Tuning a nanobody against an Alicyclobacillus (2Fe-2S)-binding protein

The chemical problem at this site was a mixed surface, with acidic side chains, small polar groups and exposed hydrophobic residues spread across strands and loops. Covering a hydrophobic patch can pay, but covering a polar group costs it its water, and a binder has to offer something in exchange. The target was a (2Fe-2S)-binding protein from Alicyclobacillus, possibly just one domain of it, and the binder was a 124-residue nanobody. All structures and outcomes here were computed, so they are plausible predictions that no experiment has checked.

Target sequence: MSWTRIASVDELSVGAMKQVTVEDEDIALYHLEDGFYATSDACSHASQPLSKGSLTGHVVACPKHGGKFDIHTGQAVAFPCVIPIQVYQVEVRGTEVWLDF

Starting nanobody: QVQLVESGGGLVQAGGSLTLSCVASGRNVGKYSLGWFRQAPGKEREFVAAILANNRYTNYADSVKGRFTISRDDAKNTVYLQMNSLKPEETAVYYCAAGRNLAGAGVDEKKLYWGQGTQVTVSS

Structure prediction before any mutation:
């Protein structure tokens, strides 16, 4: 287990996402209605930053090609994305968001 | 830091089979996707196969689909590449790679950890 602090709870409102960099890896952090989630920020189709796309419920859309991923599972759910993305575990500790990296 | 050590390379006749192994060590190595690349003399390094850490999804270069199989053993932190029906043009140094986002040929190779490589020679 290698937990690292990546954000405060207050810096990201529900329905928003942002990029966080951990050990030179770009991570997309999402604040969904049921909590915080994290995935790779690189779309598996074209490496576009998912945090620059759009978020609808628990589905993130790639900004360039319309591909989509389920944030809970990392599974690709809309063409042209086929290959899943990496999902990371997230834990809220007090006012801080921690990532198992 | 992830360290990768390949083994299993060697000389094999065309049509033959070979299994490559790569042992990963370091902090949280089970959270890394693992894969194989190869570089033939005078050519650029090319993607061969990957297996993702969290869902074990496998991806292959088109040239090896149906002949090569990637697998991993998380208890041993080892990734394998079973290579069947080998062709002379598959003579290359095969490199094990590890990364958080290693899924295919489009990966940023500068963000990967690399092994030293193992030579595979396919004679006709």
């Amino acid at each position: 287990m290698s937990w690292t602090r990546i954000a405060s709870v207050d810096e990201l409102s529900v329905g928003a996402m942002k990029q966080v960099t951990v050990e030179d890896e770009d991570i997309a952090l999402y604040h969904l209605e049921d909590g915080f989630y994290a995935t790779s920020d690189a779309c598996s189709h074209a490496s576009q930053p998912l945090s620059k796309g759009s978020l609808t419920g628990h589905v993130v859309a790639c900004p360039k090609h319309g591909g989509k991923f389920d944030i809970h599972t990392g599974q690709a759910v809309a063409f042209p994305c086929v290959i899943p993305i990496q999902v990371y575990q997230v834990e809220v500790r007090g006012t801080e968001v921690w990532l198992d990296f | 830091q992830v360290q990768l050590v390949e083994s299993g390379g060697g000389l094999v006749q065309a049509g033959g089979s070979l299994t490559l192994s790569c042992v990963a060590s370091g902090r949280n190595v089970g959270k890394y996707s693992l894969g194989w690349f190869r570089q033939a003399p005078g050519k650029e390094r090319e993607f061969v196969a990957a297996i993702l850490a969290n869902n074990r999804y496998t991806n292959y270069a088109d040239s090896v689909k149906g002949r090569f199989t990637i697998s991993r053993d998380d208890a041993k932190n080892t990734v394998y590449l079973q290579m069947n029906s080998l062709k002379p043009e598959e003579t290359a140094v095969y490199y094990c790679a590890a990364g958080r986002n290693l899924a295919g040929a489009g990966v940023d190779e500068k963000k990967l950890y690399w092994g030293q490589g193992t030579q595979v020679t396919v004679s006709s």

Numbering runs sequentially along each chain, with no antibody scheme. At the start, the binder's CDR1 made salt bridges from Arg27 to target Glu23 and from Lys31 to target Asp100. In CDR2, Leu52, Asn54, Tyr57 and Asn59 lay along the target's Ile83, Pro84 and Gln86. In CDR3, Arg100 rested against target Glu25 and Phe101, while Asn101 hydrogen-bonded to target Glu25 and Ser40. Every mutation below was made in the binder, on the best design so far.

Round 1 changed arginine 27 to threonine in CDR1 and leucine 52 to serine in CDR2, and the binder ended up with worse predicted binding. The variant could not be placed reliably on the target. Threonine has no charge to continue the salt bridge to target Glu23, and serine offers little to cover target Pro84. Either loss could have been responsible, and the starting design stayed.

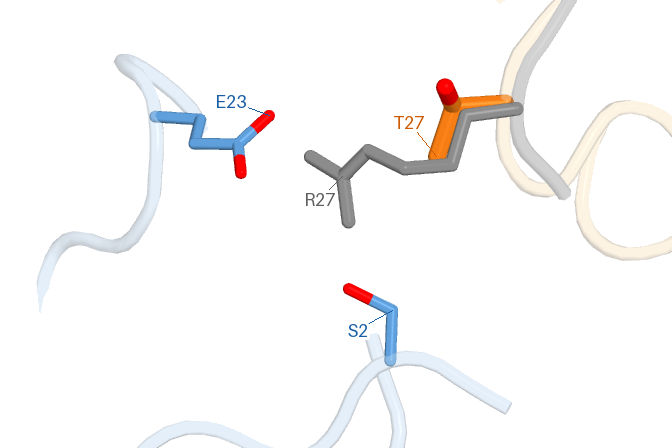
Arginine 27 to threonine, laid onto the earlier pose near target Ser2 and Glu23, with the old side chain gray, the new one orange and target residues blue. Here and below, any dashes link polar atoms that lie close in one sampled model; only those that persist from model to model count as bonds in the text.

Applied to the starting design in round 2, alanine 103 to tyrosine favored binding in the model. This CDR3 alanine had only grazed target Ile83. Tyrosine packed against target Ser44 and Ile83 and hydrogen-bonded to Ser47, while binder Asn28 picked up a bond to the backbone of target Met1. A ring tipped with a hydroxyl seemed well suited to a spot where hydrophobic and polar groups sit together. This became the best design so far.

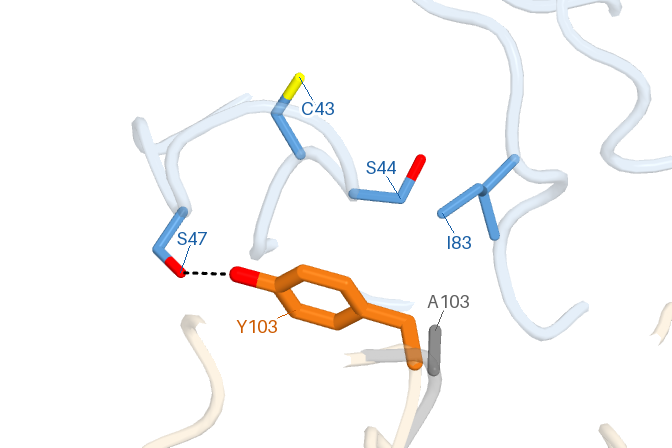
Alanine 103 to tyrosine, with target Cys43, Ser44, Ser47 and Ile83.

For serine 33 to asparagine in round 3, the predicted change in binding was a decrease. Neither residue at this CDR1 position kept steady contact with the target. Elsewhere, binder Asn28, Asn54 and Asn55 lost contacts while Arg27, Leu52 and Asn101 gained some. The larger side chain may have nudged the loops, but the contacts gave no clear explanation. Serine stayed.

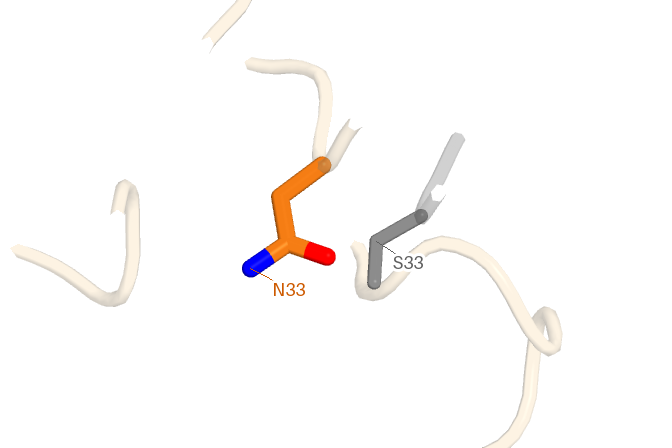
Serine 33 to asparagine, with no target residue close enough to draw.

Round 4 combined asparagine 55 to phenylalanine, asparagine 101 to serine and glycine 106 to asparagine, and the binder came out binding better in the prediction. In CDR2, Phe55 covered target Gln75 as well as Pro84, which asparagine had already touched. In CDR3, Ser101 kept the hydrogen bonds to target Glu25 and Ser40. Where glycine had only brushed target Ser47, Asn106 bonded to it through its own backbone and also reached the backbone of target His45. Among other shifts, binder Tyr103 traded target Ser47 for Ser40. This round alone could not divide the credit, and all three mutations were carried forward.

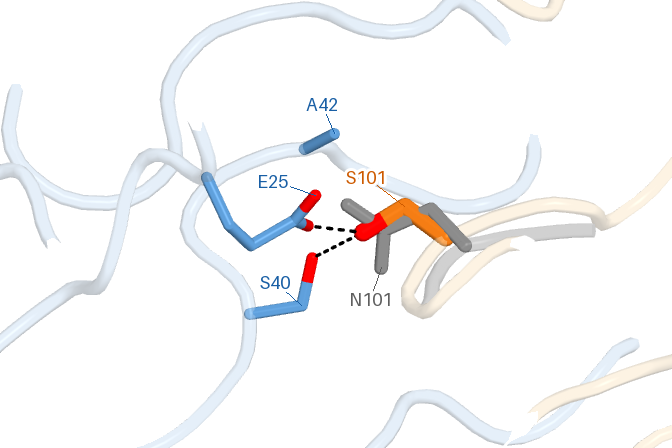
Asparagine 101 to serine, with target Glu25, Ser40 and Ala42.

In round 5, alanine 53 to glutamine together with lysine 110 to serine was predicted to favor binding. The CDR2 alanine had scarcely reached target Gln86, whereas the longer glutamine hydrogen-bonded to it. Position 110, in CDR3, had no steady target contact before or after, and binder Asn54 stopped packing on target Ile85. The new bond was the visible gain, but the two mutations were never separated. Both were kept.

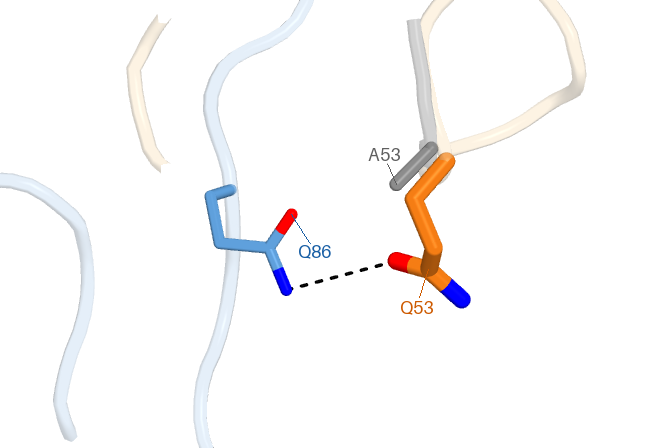
Alanine 53 to glutamine, with target Gln86.

With phenylalanine 55 to glutamate in round 6, computed binding fell steeply. In the best design so far, the ring lay across target Thr73, Gln75 and Pro84, and glutamate held none of these contacts. Binder Asn54 also lost hydrogen bonds to the backbone of target Thr73 and Ile85, and Tyr57 came off target Ile83, although Leu52 gained contact there. A carboxylate probably preferred water to this uncharged patch. Phenylalanine was retained.

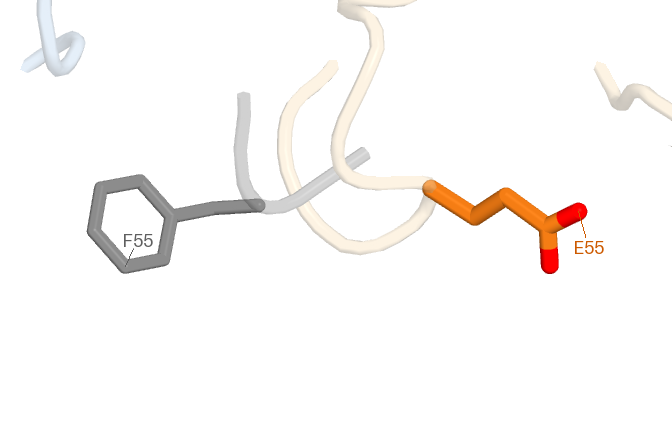
Phenylalanine 55 to glutamate, with the old binder laid onto the new pose and no target residue close enough to draw.

As for asparagine 106 to tyrosine in round 7, the binder was predicted to bind worse. Tyrosine kept the bond from the binder's backbone to target Ser47 and added packing on target Ala46. Those contacts did not explain the decline, though they showed that touching more of the target need not help. Asparagine stayed.

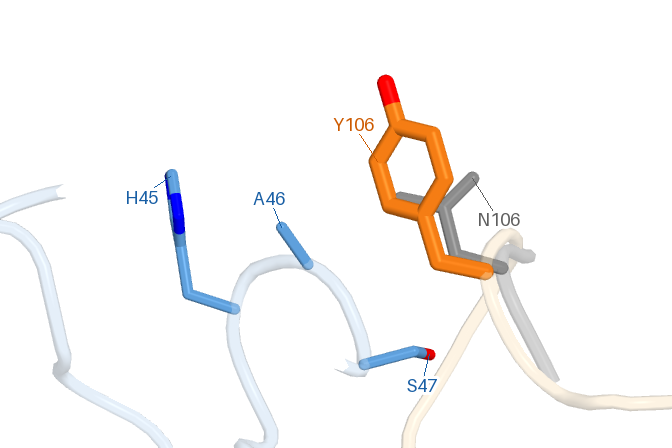
Asparagine 106 to tyrosine, with target His45, Ala46 and Ser47.

Applied in round 8, phenylalanine 55 to asparagine strongly disfavored binding in the model. This restored the starting residue, which made only glancing contact with target Gln75 and Pro84, and binder Asn54 again lost both bonds to the target backbone. Since a neutral polar residue also did poorly, charge alone could not account for round 6. The ring probably supplied a broad packing face and steadied its neighbor, so it likely contributed in round 4. It remained in place.

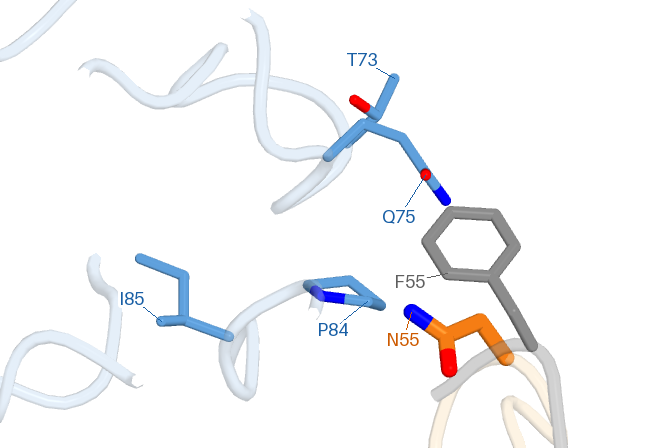
Phenylalanine 55 to asparagine, with target Thr73, Gln75, Pro84 and Ile85.

For round 9, leucine 52 to tryptophan, tyrosine 57 to phenylalanine and tyrosine 103 to phenylalanine, the predicted change was a large decrease. No trustworthy pose emerged. Leu52 and Tyr57 had sat on the target's Ile83 and Pro84 patch, where tryptophan may have been too bulky. Tyr103 had been packing on target Ser44, Ile83 and Ile85 while hydrogen-bonding to Ser40 and the backbone of Gln86. The blame could not be assigned from this variant, and it was dropped.

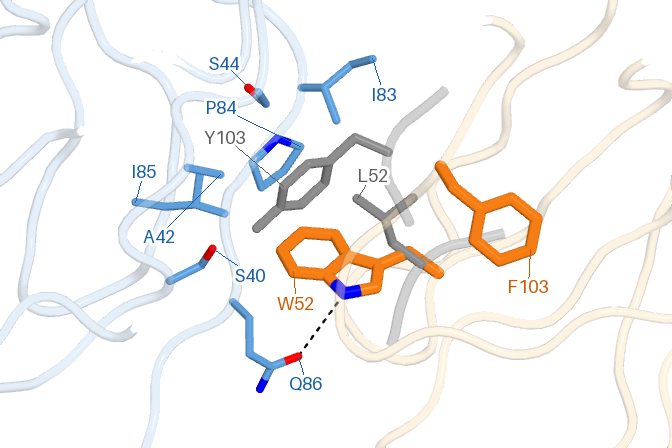
Tyrosine 103 to phenylalanine and leucine 52 to tryptophan, with target Ser40, Ala42, Ser44 and Ile83 through Gln86.

Round 10 tried tyrosine 103 to phenylalanine alone, and the binder ended up far worse in predicted binding. Again it had no dependable pose. Only the hydroxyl had been removed, which pointed to its bonds with target Ser40 and the Gln86 backbone. A bare ring would presumably cover those polar groups without satisfying them. This mutation could by itself have accounted for round 9, leaving the other two unjudged. Tyrosine stayed.

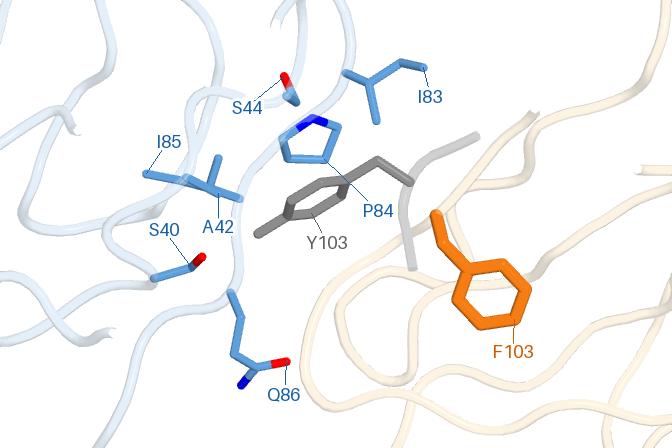
Tyrosine 103 to phenylalanine, with target Ser40, Ala42, Ser44 and Ile83 through Gln86.

Made in round 11, serine 101 to asparagine was predicted to disfavor binding. Both residues hydrogen-bonded to target Glu25 and Ser40, but with asparagine, binder Gln53 lost its bond to target Gln86 and Tyr103 lost its bond to that residue's backbone. The smaller serine apparently served the same partners while letting the loops settle better, so it was kept.

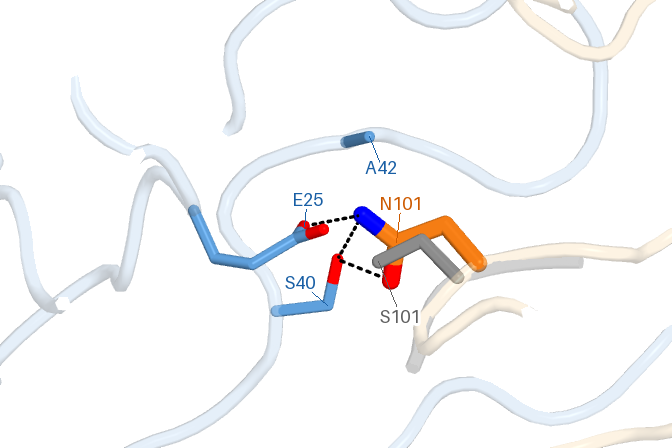
Serine 101 to asparagine, with target Glu25, Ser40 and Ala42.

Round 12 brought phenylalanine 55 to histidine, tyrosine 57 to asparagine and serine 101 to asparagine, and the expected change in binding was a sharp drop. The model found no convincing placement. Both CDR2 rings that had covered target Pro84 became smaller, more polar groups, on top of a mutation at 101 already predicted to be unfavorable. Poorer packing was a reasonable guess, but the shares were unknown. None was adopted.

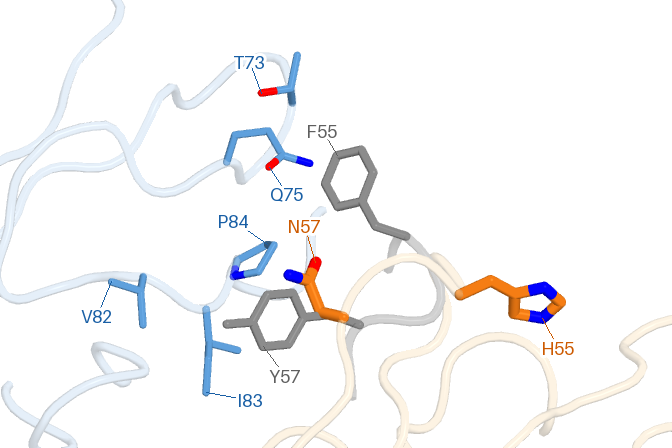
Phenylalanine 55 to histidine and tyrosine 57 to asparagine, with target Thr73, Gln75, Val82, Ile83 and Pro84.

As for arginine 100 to leucine in round 13, the binder was modelled as binding far worse. Its position on the target became uncertain. This CDR3 arginine had packed against target Glu25 and Phe101 and hydrogen-bonded to the Phe101 backbone. Leucine could offer carbon for packing, but it lacked the reach, the hydrogen-bond donors and the positive charge that probably suited this acidic area. Arginine stayed.

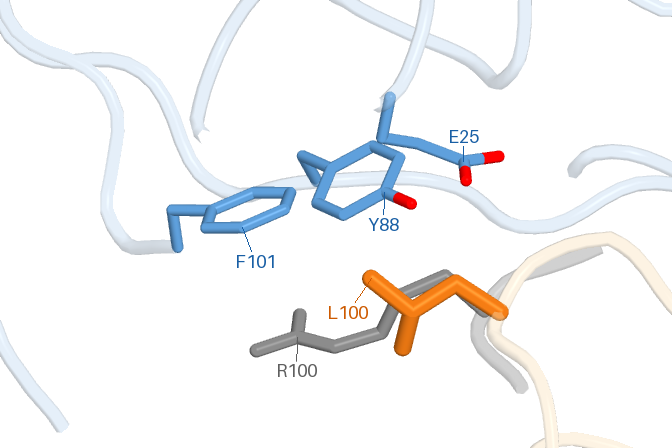
Arginine 100 to leucine, with target Glu25, Tyr88 and Phe101.

In round 14, arginine 100 to serine with serine 101 to tyrosine weighed heavily against predicted binding. No reliable complex was obtained. Serine was probably too short to replace arginine against target Glu25 and Phe101, and tyrosine may have crowded the spot by target Glu25 and Ser40. The two effects could not be told apart, and the pair was discarded.

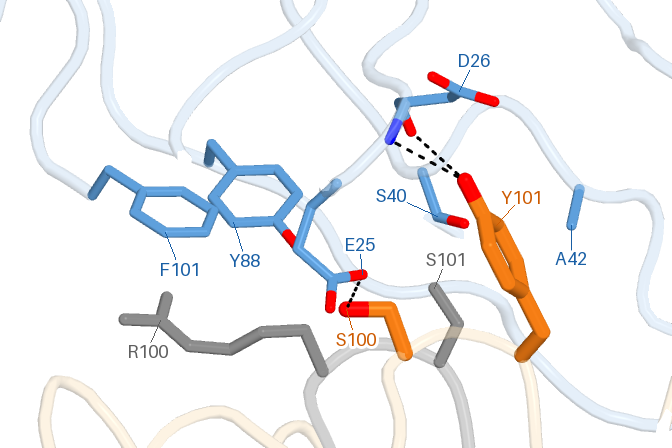
Serine 101 to tyrosine and arginine 100 to serine, with target Glu25, Asp26, Ser40, Ala42, Tyr88 and Phe101.

For phenylalanine 55 to glycine with tyrosine 103 to isoleucine in round 15, the computed change was a large loss of binding. The pose was again unresolved. Glycine left no side chain to cover target Thr73, Gln75 and Pro84, and isoleucine had no hydroxyl for target Ser40 or the Gln86 backbone. Either could have sufficed, and neither was kept.

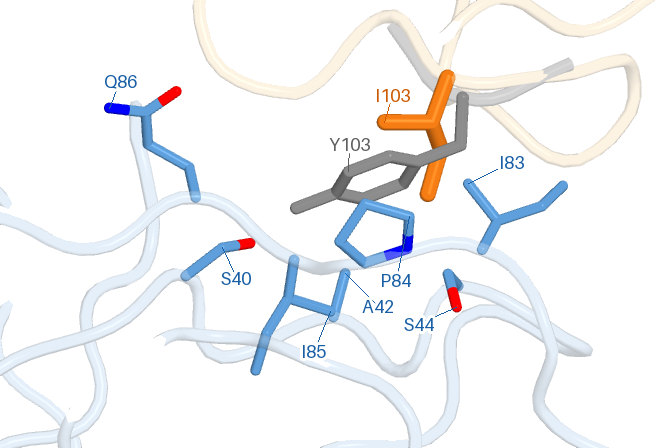
Tyrosine 103 to isoleucine, with target Ser40, Ala42, Ser44 and Ile83 through Gln86.

Round 16 changed asparagine 28 to tyrosine, phenylalanine 55 to methionine and tyrosine 103 to threonine, leaving the binder with much worse predicted binding. Position 28, in CDR1, touched the target only lightly either way. Met55 held target Gln75 and Pro84 but lost Thr73. Thr103 packed on target Ser44 and Ile83 but lost Ile85 and both hydrogen bonds, suggesting that a hydroxyl on so short a side chain could not reach. No single cause was isolated, and the design was set aside.

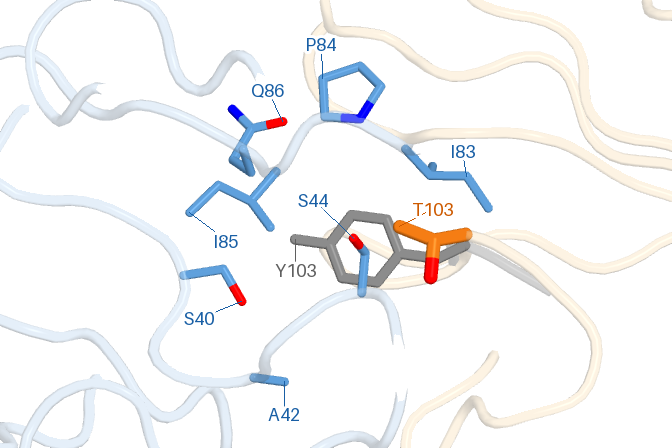
Tyrosine 103 to threonine, with target Ser40, Ala42, Ser44 and Ile83 through Gln86.

Applied together in round 17, phenylalanine 55 to leucine and arginine 100 to serine strongly disfavored modelled binding. There was no credible pose to inspect. Arginine's contacts with target Glu25 and Phe101 were presumably lost, so this said little about whether leucine could replace the ring on target Pro84. The best design so far was unchanged.

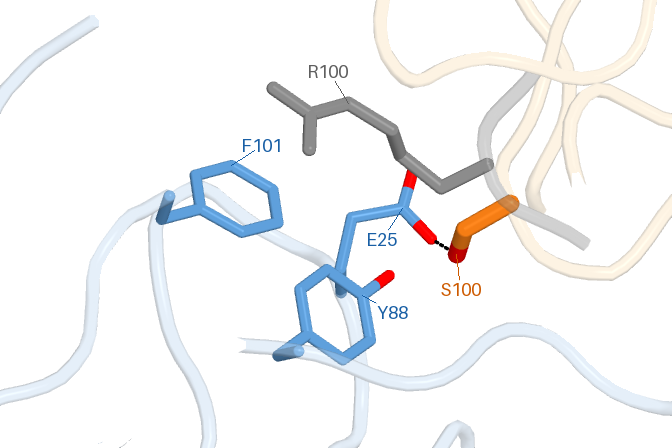
Arginine 100 to serine, with target Glu25, Tyr88 and Phe101.

For leucine 52 to isoleucine in round 18, the predicted change in binding was an increase. The side chain's packing moved from target Pro84 to Ile83, while binder Gln53 lost its hydrogen bond to target Gln86. Size and hydrophobicity were essentially unchanged, so the different branching probably fitted better, with binder Phe55 and Tyr57 still covering the proline. The mutation was kept.

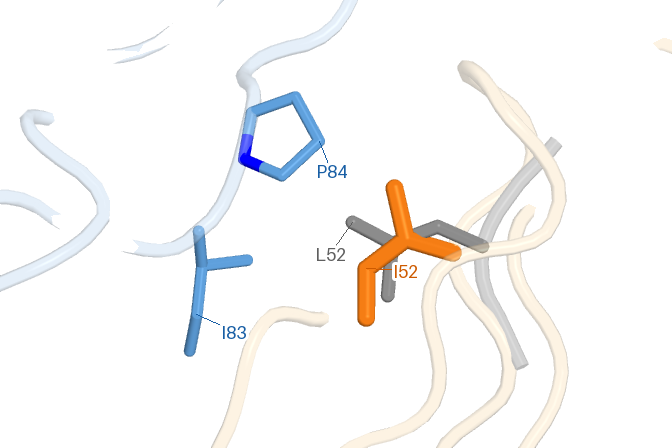
Leucine 52 to isoleucine, with target Ile83 and Pro84.

That design was the best overall, with a confidently modelled interface and far better predicted binding than the start. It carried Ile52, Gln53, Phe55, Ser101, Tyr103, Asn106 and Ser110.

Final nanobody: QVQLVESGGGLVQAGGSLTLSCVASGRNVGKYSLGWFRQAPGKEREFVAAIIQNFRYTNYADSVKGRFTISRDDAKNTVYLQMNSLKPEETAVYYCAAGRSLYGANVDESKLYWGQGTQVTVSS

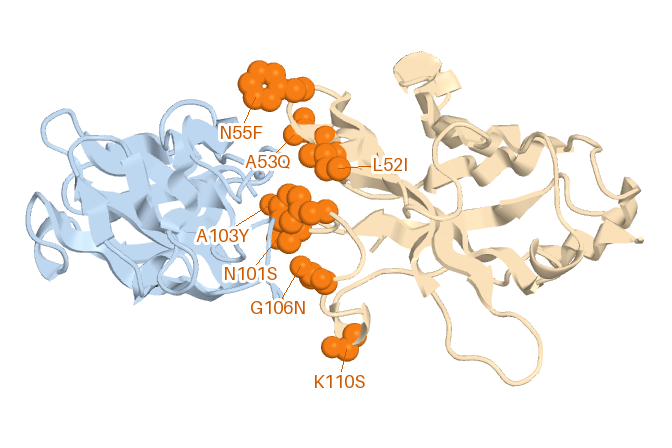
The whole final complex, with the target pale blue, the binder pale orange and the side chains that differ from the start as orange spheres.

For this target, the predictions favored three binder side chains most clearly. Position 103 wanted tyrosine, with its ring on target Ser44, Ile83 and Ile85 and its hydroxyl reaching Ser40 and the Gln86 backbone. Position 55 wanted a broad hydrophobic ring over target Thr73, Gln75 and Pro84. Position 100 wanted arginine's long, charged side chain beside target Glu25 and Phe101.

Around these, the predictions preferred isoleucine at binder position 52 against target Ile83, a small hydrogen-bonding serine at 101, and asparagine over tyrosine at 106. Binder Asn54 bonded to the target backbone and Tyr57 added packing. Salt bridges ran from binder Arg27, Lys31 and Lys111 to target Glu23, Asp100 and Asp26, respectively, though none of these supporting residues was tested alone. The changes the predictions argued against were removing the hydroxyl or shortening the side chain at 103, putting an acidic or small polar residue at 55, replacing the arginine at 100, and enlarging the serines at 33 and 101.